# Substitutions in a nanobody designed against UPF0235 protein BWX66_01498

The nanobody covered a strand of the bacterial UPF0235 protein BWX66_01498, the loop following it, and parts of the neighboring strand and loops. All structures and outcomes were computed, with each sequence change judged from a predicted interface rather than by experiment.

Target sequence: MSWIEQRNDGVVVLISVRPRASRSAVTGISGGRLRVEVNSAPQDGEATRQALETLAKAVGAKASDATLLQGATNRHKVVFIAGVQVDECKKRLGID

Starting nanobody: EVQLVESGGGLVQAGGSLRLSCVASGITISKQTLAWYRQPPGNERDWVATIYKGKIFYADSVKGRFTVSRDNAKNTLYLQMNSLEPEDTATYYCWDQDNNIWGQGTLVTVSS

Structure prediction before any mutation:
């Protein structure tokens, strides 16, 4: 599966969340997943919330447009982001 | 305070059906992103389905057999499970993504 696919009126993105980073950022692709770094601890739900927010902002969406489809308790997550297109996401992220 | 309470689990024969309920308080379910997860014995929690702004997403392993619905008047999310298989045996949890709140779970055991 590609790390990003068009689905309905949005995109599905495969991510890997890296907690305890110095700041929150999308940092590239590794292992077929978009790496999302967040500065929170991994176990309190804050890492998930920060990851969805960080990803949404990076692709020009609102945090409220991102929803988790898999990985509520796993660093490997599947995220749906409404209202965006694959090509625009790739352009905003600087990834082909 | 946000609270989710699952019910409807039990012992069922393979091929059978069950309907799980998740009753919410402290939120209005029509405004939330809610999900069903399940934890098979000795395993991690696996995603089952999510409802987001009226759109429903299913894991491939349950698509066509499980159906999510909700009753806004009862503030309740449902999971209708048909054609149950032993592999569906798990504790099923309701999750509010927006508040990061889990219910306590309801056990489903599918026997052959």

Residues were numbered sequentially along each chain, not by an antibody scheme. Initially, the binder's CDR2 lay over the target's S64–L69 and F80, its framework met L69–N74, and its CDR3 reached L68 and D44. Each variant was built on the baseline, the best design up to that point.

## CDR2 and CDR3 along the target strand

The first variant combined Y52->V and F57->Y in CDR2. Y52 had hydrogen-bonded to the target's S64 and D65 backbone and rested on T67, F80 and A82, while F57 lay against R7, L69 and F80. The pair was computed to be strongly unfavorable. No reliable binding arrangement emerged, although valine's short, nonpolar side chain could hardly have reproduced the tyrosine's bonds.

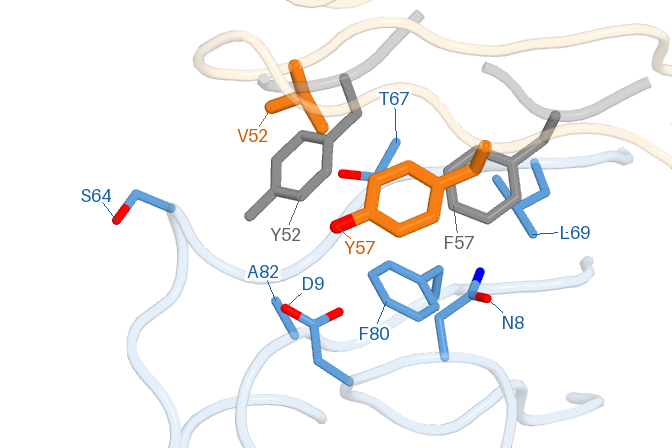
Y52->V and F57->Y near the target's S64, T67, L69 and F80, with old side chains gray, new ones orange and target residues blue. The close-ups each come from a single predicted structure, whose polar contacts are dashed; some don't hold up in repeat predictions, and the text doesn't count them.

Y52->K came next, with N100->S in CDR3, where asparagine had bonded to the target's D44 backbone. This was a better predicted binder and became the baseline. K52 hydrogen-bonded to the target's T67 and the backbone of S64 and A66, and S100 bonded to the G45 backbone. Lysine's flexible reach probably suited those polar groups, despite the loss of the binder's K53 salt bridge with the target's D65. Either substitution could have contributed.

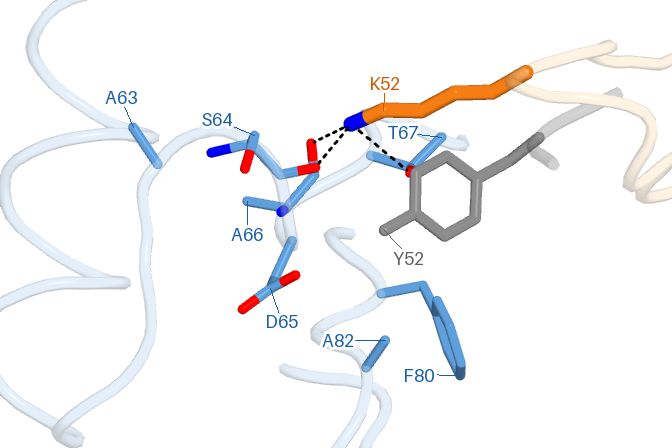
Y52->K beside the target's S64, A66 and T67.

W95->L and Q97->I altered CDR3, where W95 had covered the target's L68 and A72 and Q97 had grazed L52 and L68. Predicted binding was much poorer. L95 only brushed A72 and I97 only brushed L68, suggesting that the aliphatic pair could not replace the broad tryptophan ring.

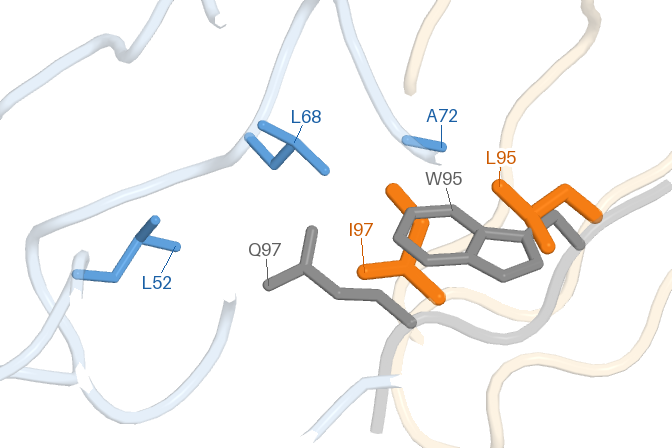
W95->L and Q97->I with the target's L52, L68 and A72.

K52->L and K53->R replaced the lysine bonded to the target's S64, A66 and T67 and a neighbor that scarcely reached S64. The result was a far poorer predicted binder, with no dependable placement. Leucine's inability to form side-chain hydrogen bonds was a plausible cause.

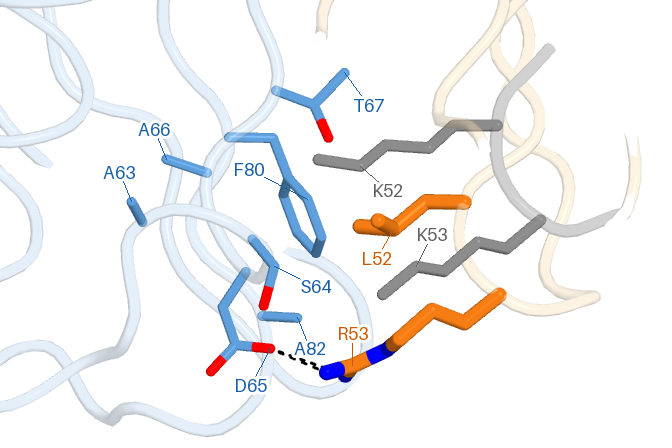
K52->L and K53->R near the target's S64–T67.

T33->L in CDR1 accompanied F57->Y. T33 had just reached the target's T67, and F57 had rested on T67, L69 and F80. The combination was computed to be unfavorable. The binder shifted, bringing L33 against S64 and leaving Y57 without a stable contact, while framework residues Y37 and W47 lost their backbone bonds to A72 and L69. Either the added hydroxyl or the larger residue at 33 may have displaced it.

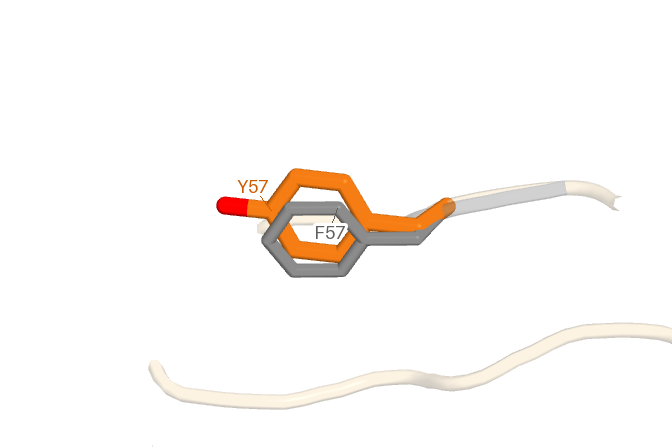
F57->Y, with the old binder superimposed on the new pose and no target residue near enough to draw.

K52->H, Q97->I and S100->H together replaced the lysine on the target's S64–T67, the glutamine near L52 and L68, and the serine bonded to G45. They proved strongly unfavorable in the computation. The complex was too uncertain to separate their effects.

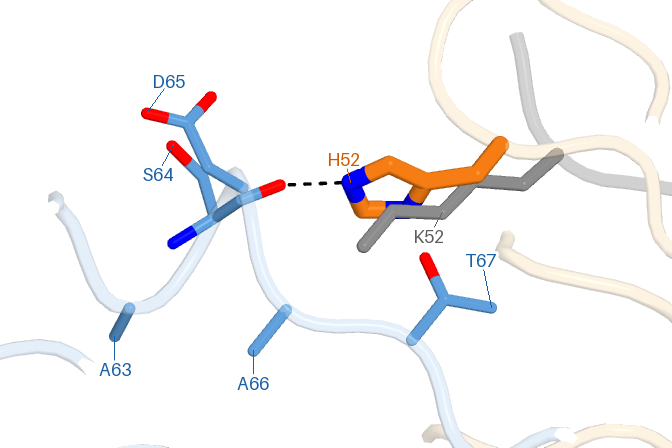
K52->H alongside the target's S64–T67.

## CDR2 around the target's D9 and F80

K55->R was paired with I56->L. K55 had formed a salt bridge with the target's D9, whereas I56 had no regular partner. The variant was a better predicted binder and was carried forward. R55 kept the salt bridge and also lay against F80, probably because its flat guanidinium group offered more packing surface. L56 remained out of contact.

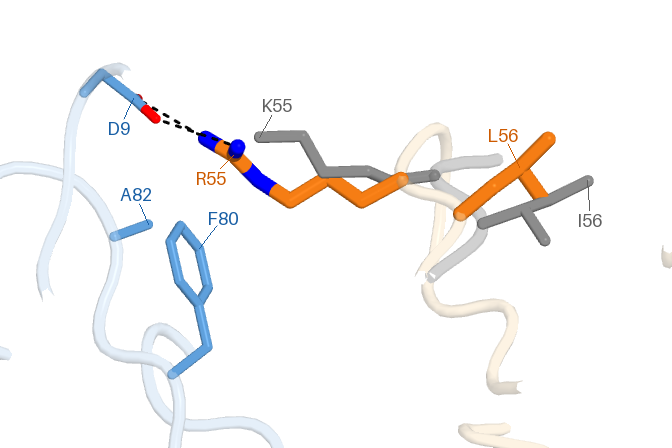
K55->R and I56->L near the target's D9, F80 and A82.

T50->Y and R55->I changed a threonine that skimmed the target's T67 and L68 and the arginine spanning D9 and F80. Predicted binding became far poorer, and no trustworthy arrangement was found. Isoleucine offered no polar partner for D9, and tyrosine may have crowded the strand.

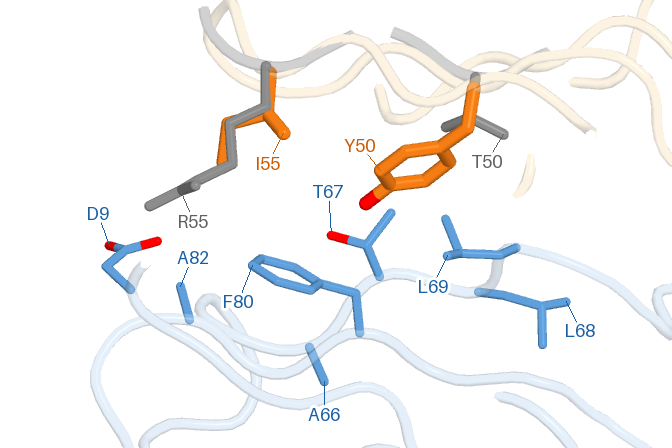
T50->Y and R55->I, superimposed on the earlier design's pose, with the target's D9, T67, L68 and F80.

K52->L and Q97->L replaced residues hydrogen-bonded to the target's strand, K52 at S64, A66 and T67 and Q97 at the L68 backbone. The computed effect was strongly unfavorable. The binder's position was unresolved, consistent with nonpolar side chains leaving the strand's polar groups unsatisfied.

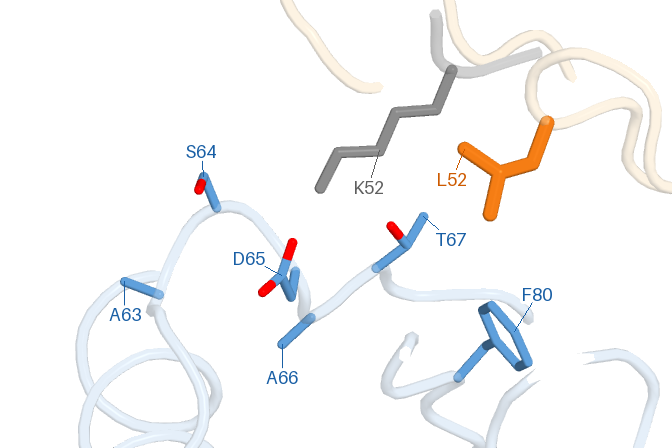
K52->L next to the target's S64, A66 and T67.

F57->I and S100->A removed the ring on the target's T67, L69 and F80 and a serine lightly touching D44 and G45. A poorer predicted binder resulted. The binder slid, again losing the framework bonds to A72 and L69. A100 settled against G45 and R49, but I57 only grazed T67, suggesting that isoleucine did not fill the ring's place.

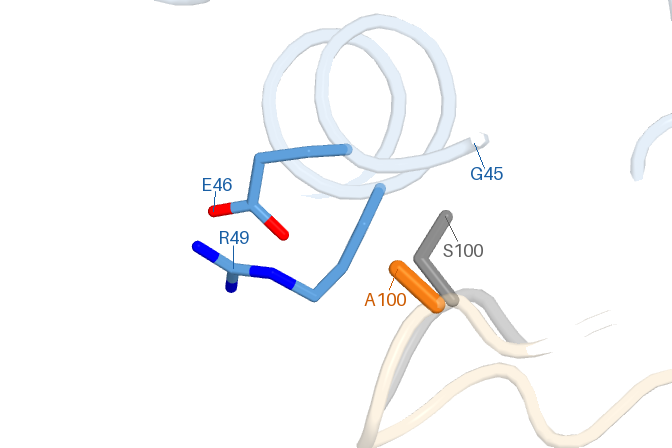
S100->A with the target's G45, E46 and R49, the old binder superimposed on the new pose.

R55->K and F57->E changed the arginine at the target's D9 and the phenylalanine over L69 and F80. Together they were computed to be highly unfavorable. The binder moved, and neither new residue held a contact. Lysine had served at 55 in earlier baselines, so a carboxylate on the hydrophobic patch was the likelier problem.

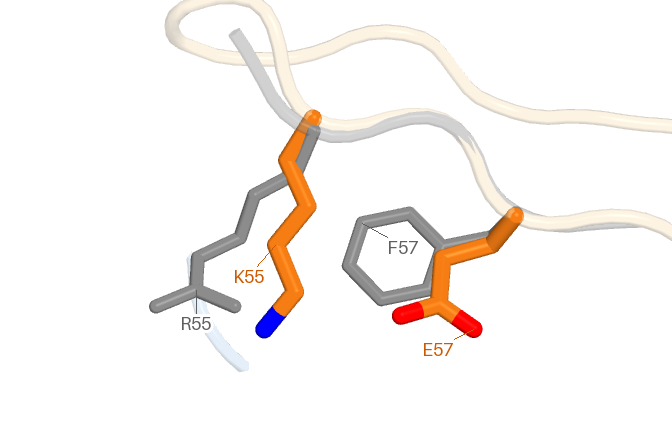
F57->E and R55->K, with the old binder superimposed on the new pose and no target residue within drawing range.

Q32->R, R55->Y and N99->S were introduced together. Of the old residues, only R55 had consistently touched the target, at D9 and F80. The set was computed to be favorable and became the baseline. Y55 hydrogen-bonded to D9 and packed against D9, F80 and A82, while R32 and S99 made no lasting contact. Elsewhere, Q97 gained the target's L52 and A66 backbone, as K52 released A66. Tyrosine seemed to suit this mixed polar and hydrophobic site, although its effect was not isolated.

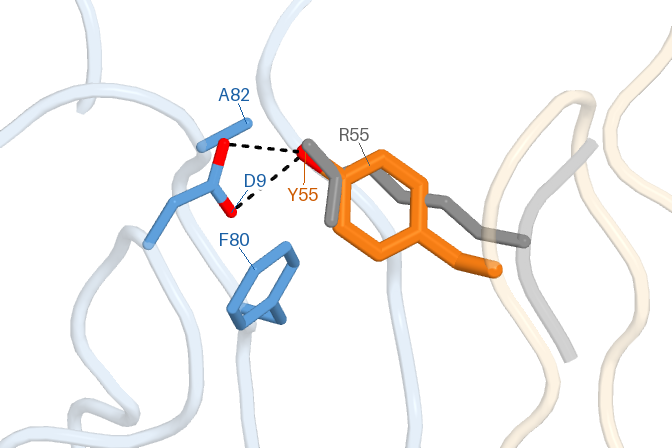
R55->Y among the target's D9, F80 and A82.

## The target's S64–T67 segment and its surroundings

K52->H, G54->S and S100->D replaced the lysine bonded to the target's S64 and T67, a glycine away from the target, and the serine skimming D44 and G45. The variant was a poorer predicted binder. D100 bonded to the G45 backbone and S54 found no partner. H52 lay on T67 without hydrogen bonds, perhaps because it lacked lysine's reach.

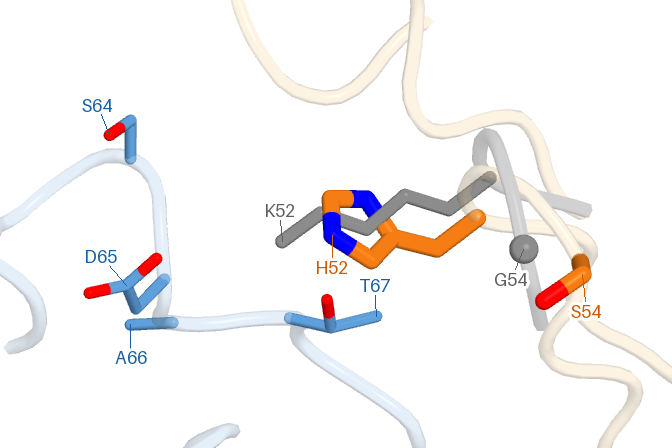
K52->H and G54->S by the target's S64–T67.

K52->Y, F57->Y and S100->R altered the binder's contacts with the target's S64 and T67, L69 and F80, and D44 and G45, respectively. This combination was computed to be strongly unfavorable. It gave no credible complex from which to read a cause.

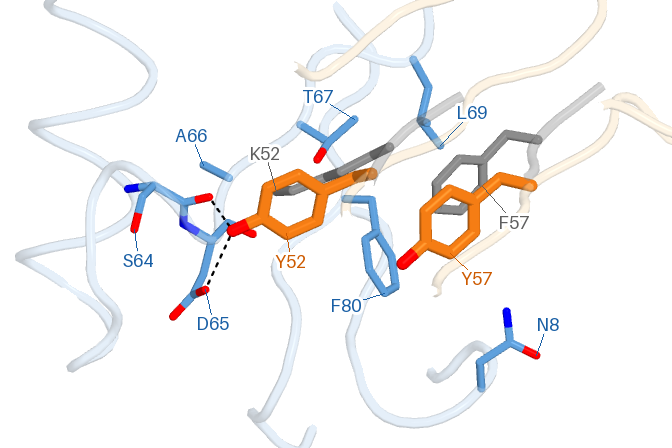
K52->Y and F57->Y with the target's S64, T67, L69 and F80.

K52->Y and S100->R were then tested with F57 retained, changing the same contacts at the target's S64, T67, D44 and G45. This too was a much poorer predicted binder. Y52 bonded to S64 but lost the hydrogen bond to T67. R100 formed a salt bridge with the target's E46 but approached its R49, which may have repelled it. Because a defined complex reappeared, F57->Y had apparently added to the previous variant's disruption.

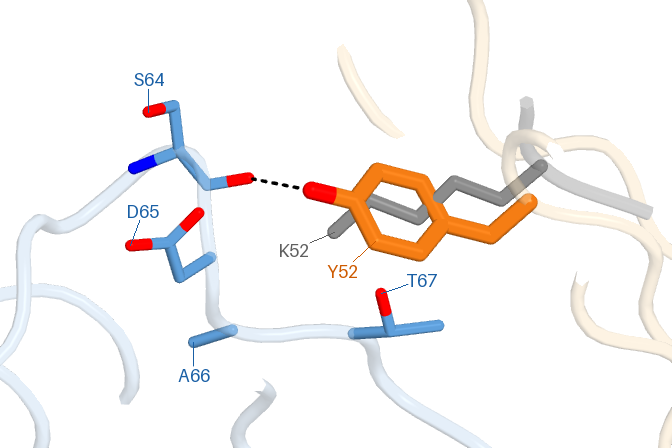
K52->Y against the target's S64–T67.

Y55->N and F57->S removed the rings that had covered the target's D9, L69, F80 and A82. The computation found this highly unfavorable and yielded no reliable placement. Small polar residues presumably left the hydrophobic patch uncovered.

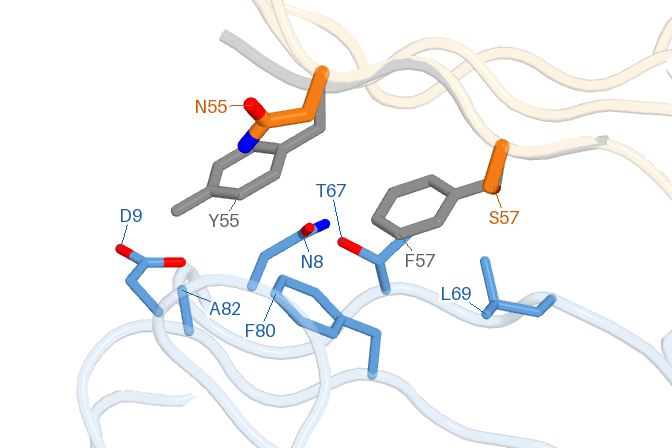
Y55->N and F57->S, superimposed on the earlier design's pose, with the target's D9, L69, F80 and A82.

K52->R and W95->Y exchanged the lysine bonded to the target's S64 and T67 and the tryptophan over L68 and A72. Predicted binding was poorer. R52 preserved the lysine's contacts, but Y95 reached only A72, pointing to lost packing on L68. The binder's K63 also neared the target's like-charged R7.

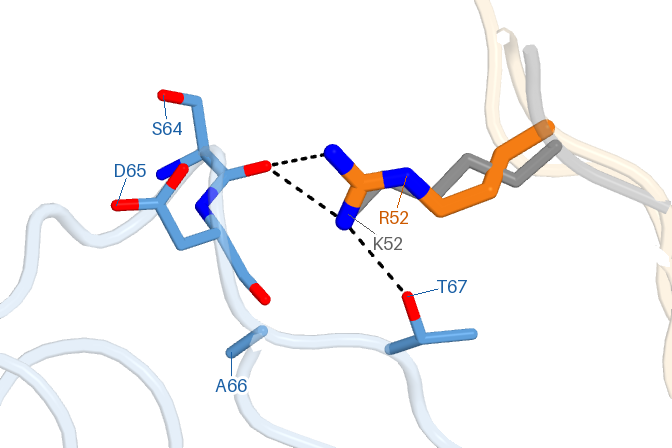
K52->R beside the target's S64 and T67.

Y55->D, Q97->M and S100->N replaced the tyrosine at the target's D9, F80 and A82, the glutamine bonded to the A66 and L68 backbone, and the serine near D44 and G45. The outcome was a far poorer predicted binder. N100 rested on D44 and G45, but M97 merely brushed L52 and L68, without the glutamine's bonds. D55 made no stable contact, possibly repelled by D9.

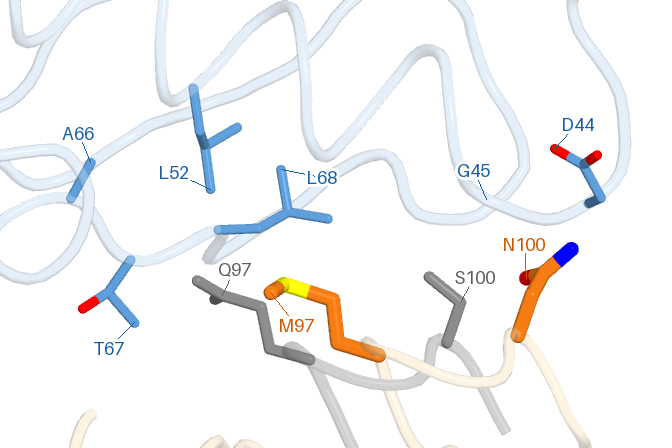
Q97->M and S100->N with the target's D44, G45, L52, A66 and L68.

## The interface as a whole

The best design carried Q32->R, Y52->K, K55->Y, I56->L, N99->S and N100->S. It was a far better predicted binder than the start, with a confidently modelled interface.

Final nanobody: EVQLVESGGGLVQAGGSLRLSCVASGITISKRTLAWYRQPPGNERDWVATIKKGYLFYADSVKGRFTVSRDNAKNTLYLQMNSLEPEDTATYYCWDQDSSIWGQGTLVTVSS

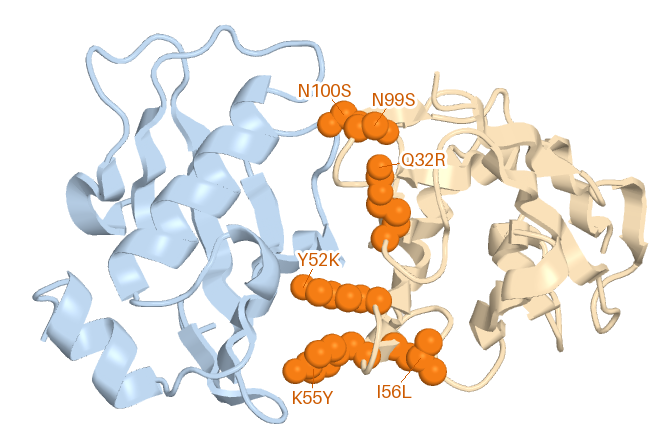
The final complex, with the target pale blue, the binder pale orange and side chains that differ from the start as orange spheres.

Every variant combined substitutions, so preferences at single positions remained inferences. The predictions favored long polar side chains along the target's strand: the binder's K52 for S64 and T67, and Q97 for the A66 and L68 backbone. They favored aromatic residues on either side: Y55 spanning D9, F80 and A82, F57 over L69 and F80, and W95 over L68 and A72. Framework residues Y37, W47 and W102, never varied, held the target's L69–T73, and a small serine sufficed at 100.

The predictions argued against aliphatic residues at 52 or 97, smaller residues at 95, short or acidic residues at 55, and arginine at 100 near the target's R49. No variant that replaced F57, even with tyrosine, was computed to be favorable.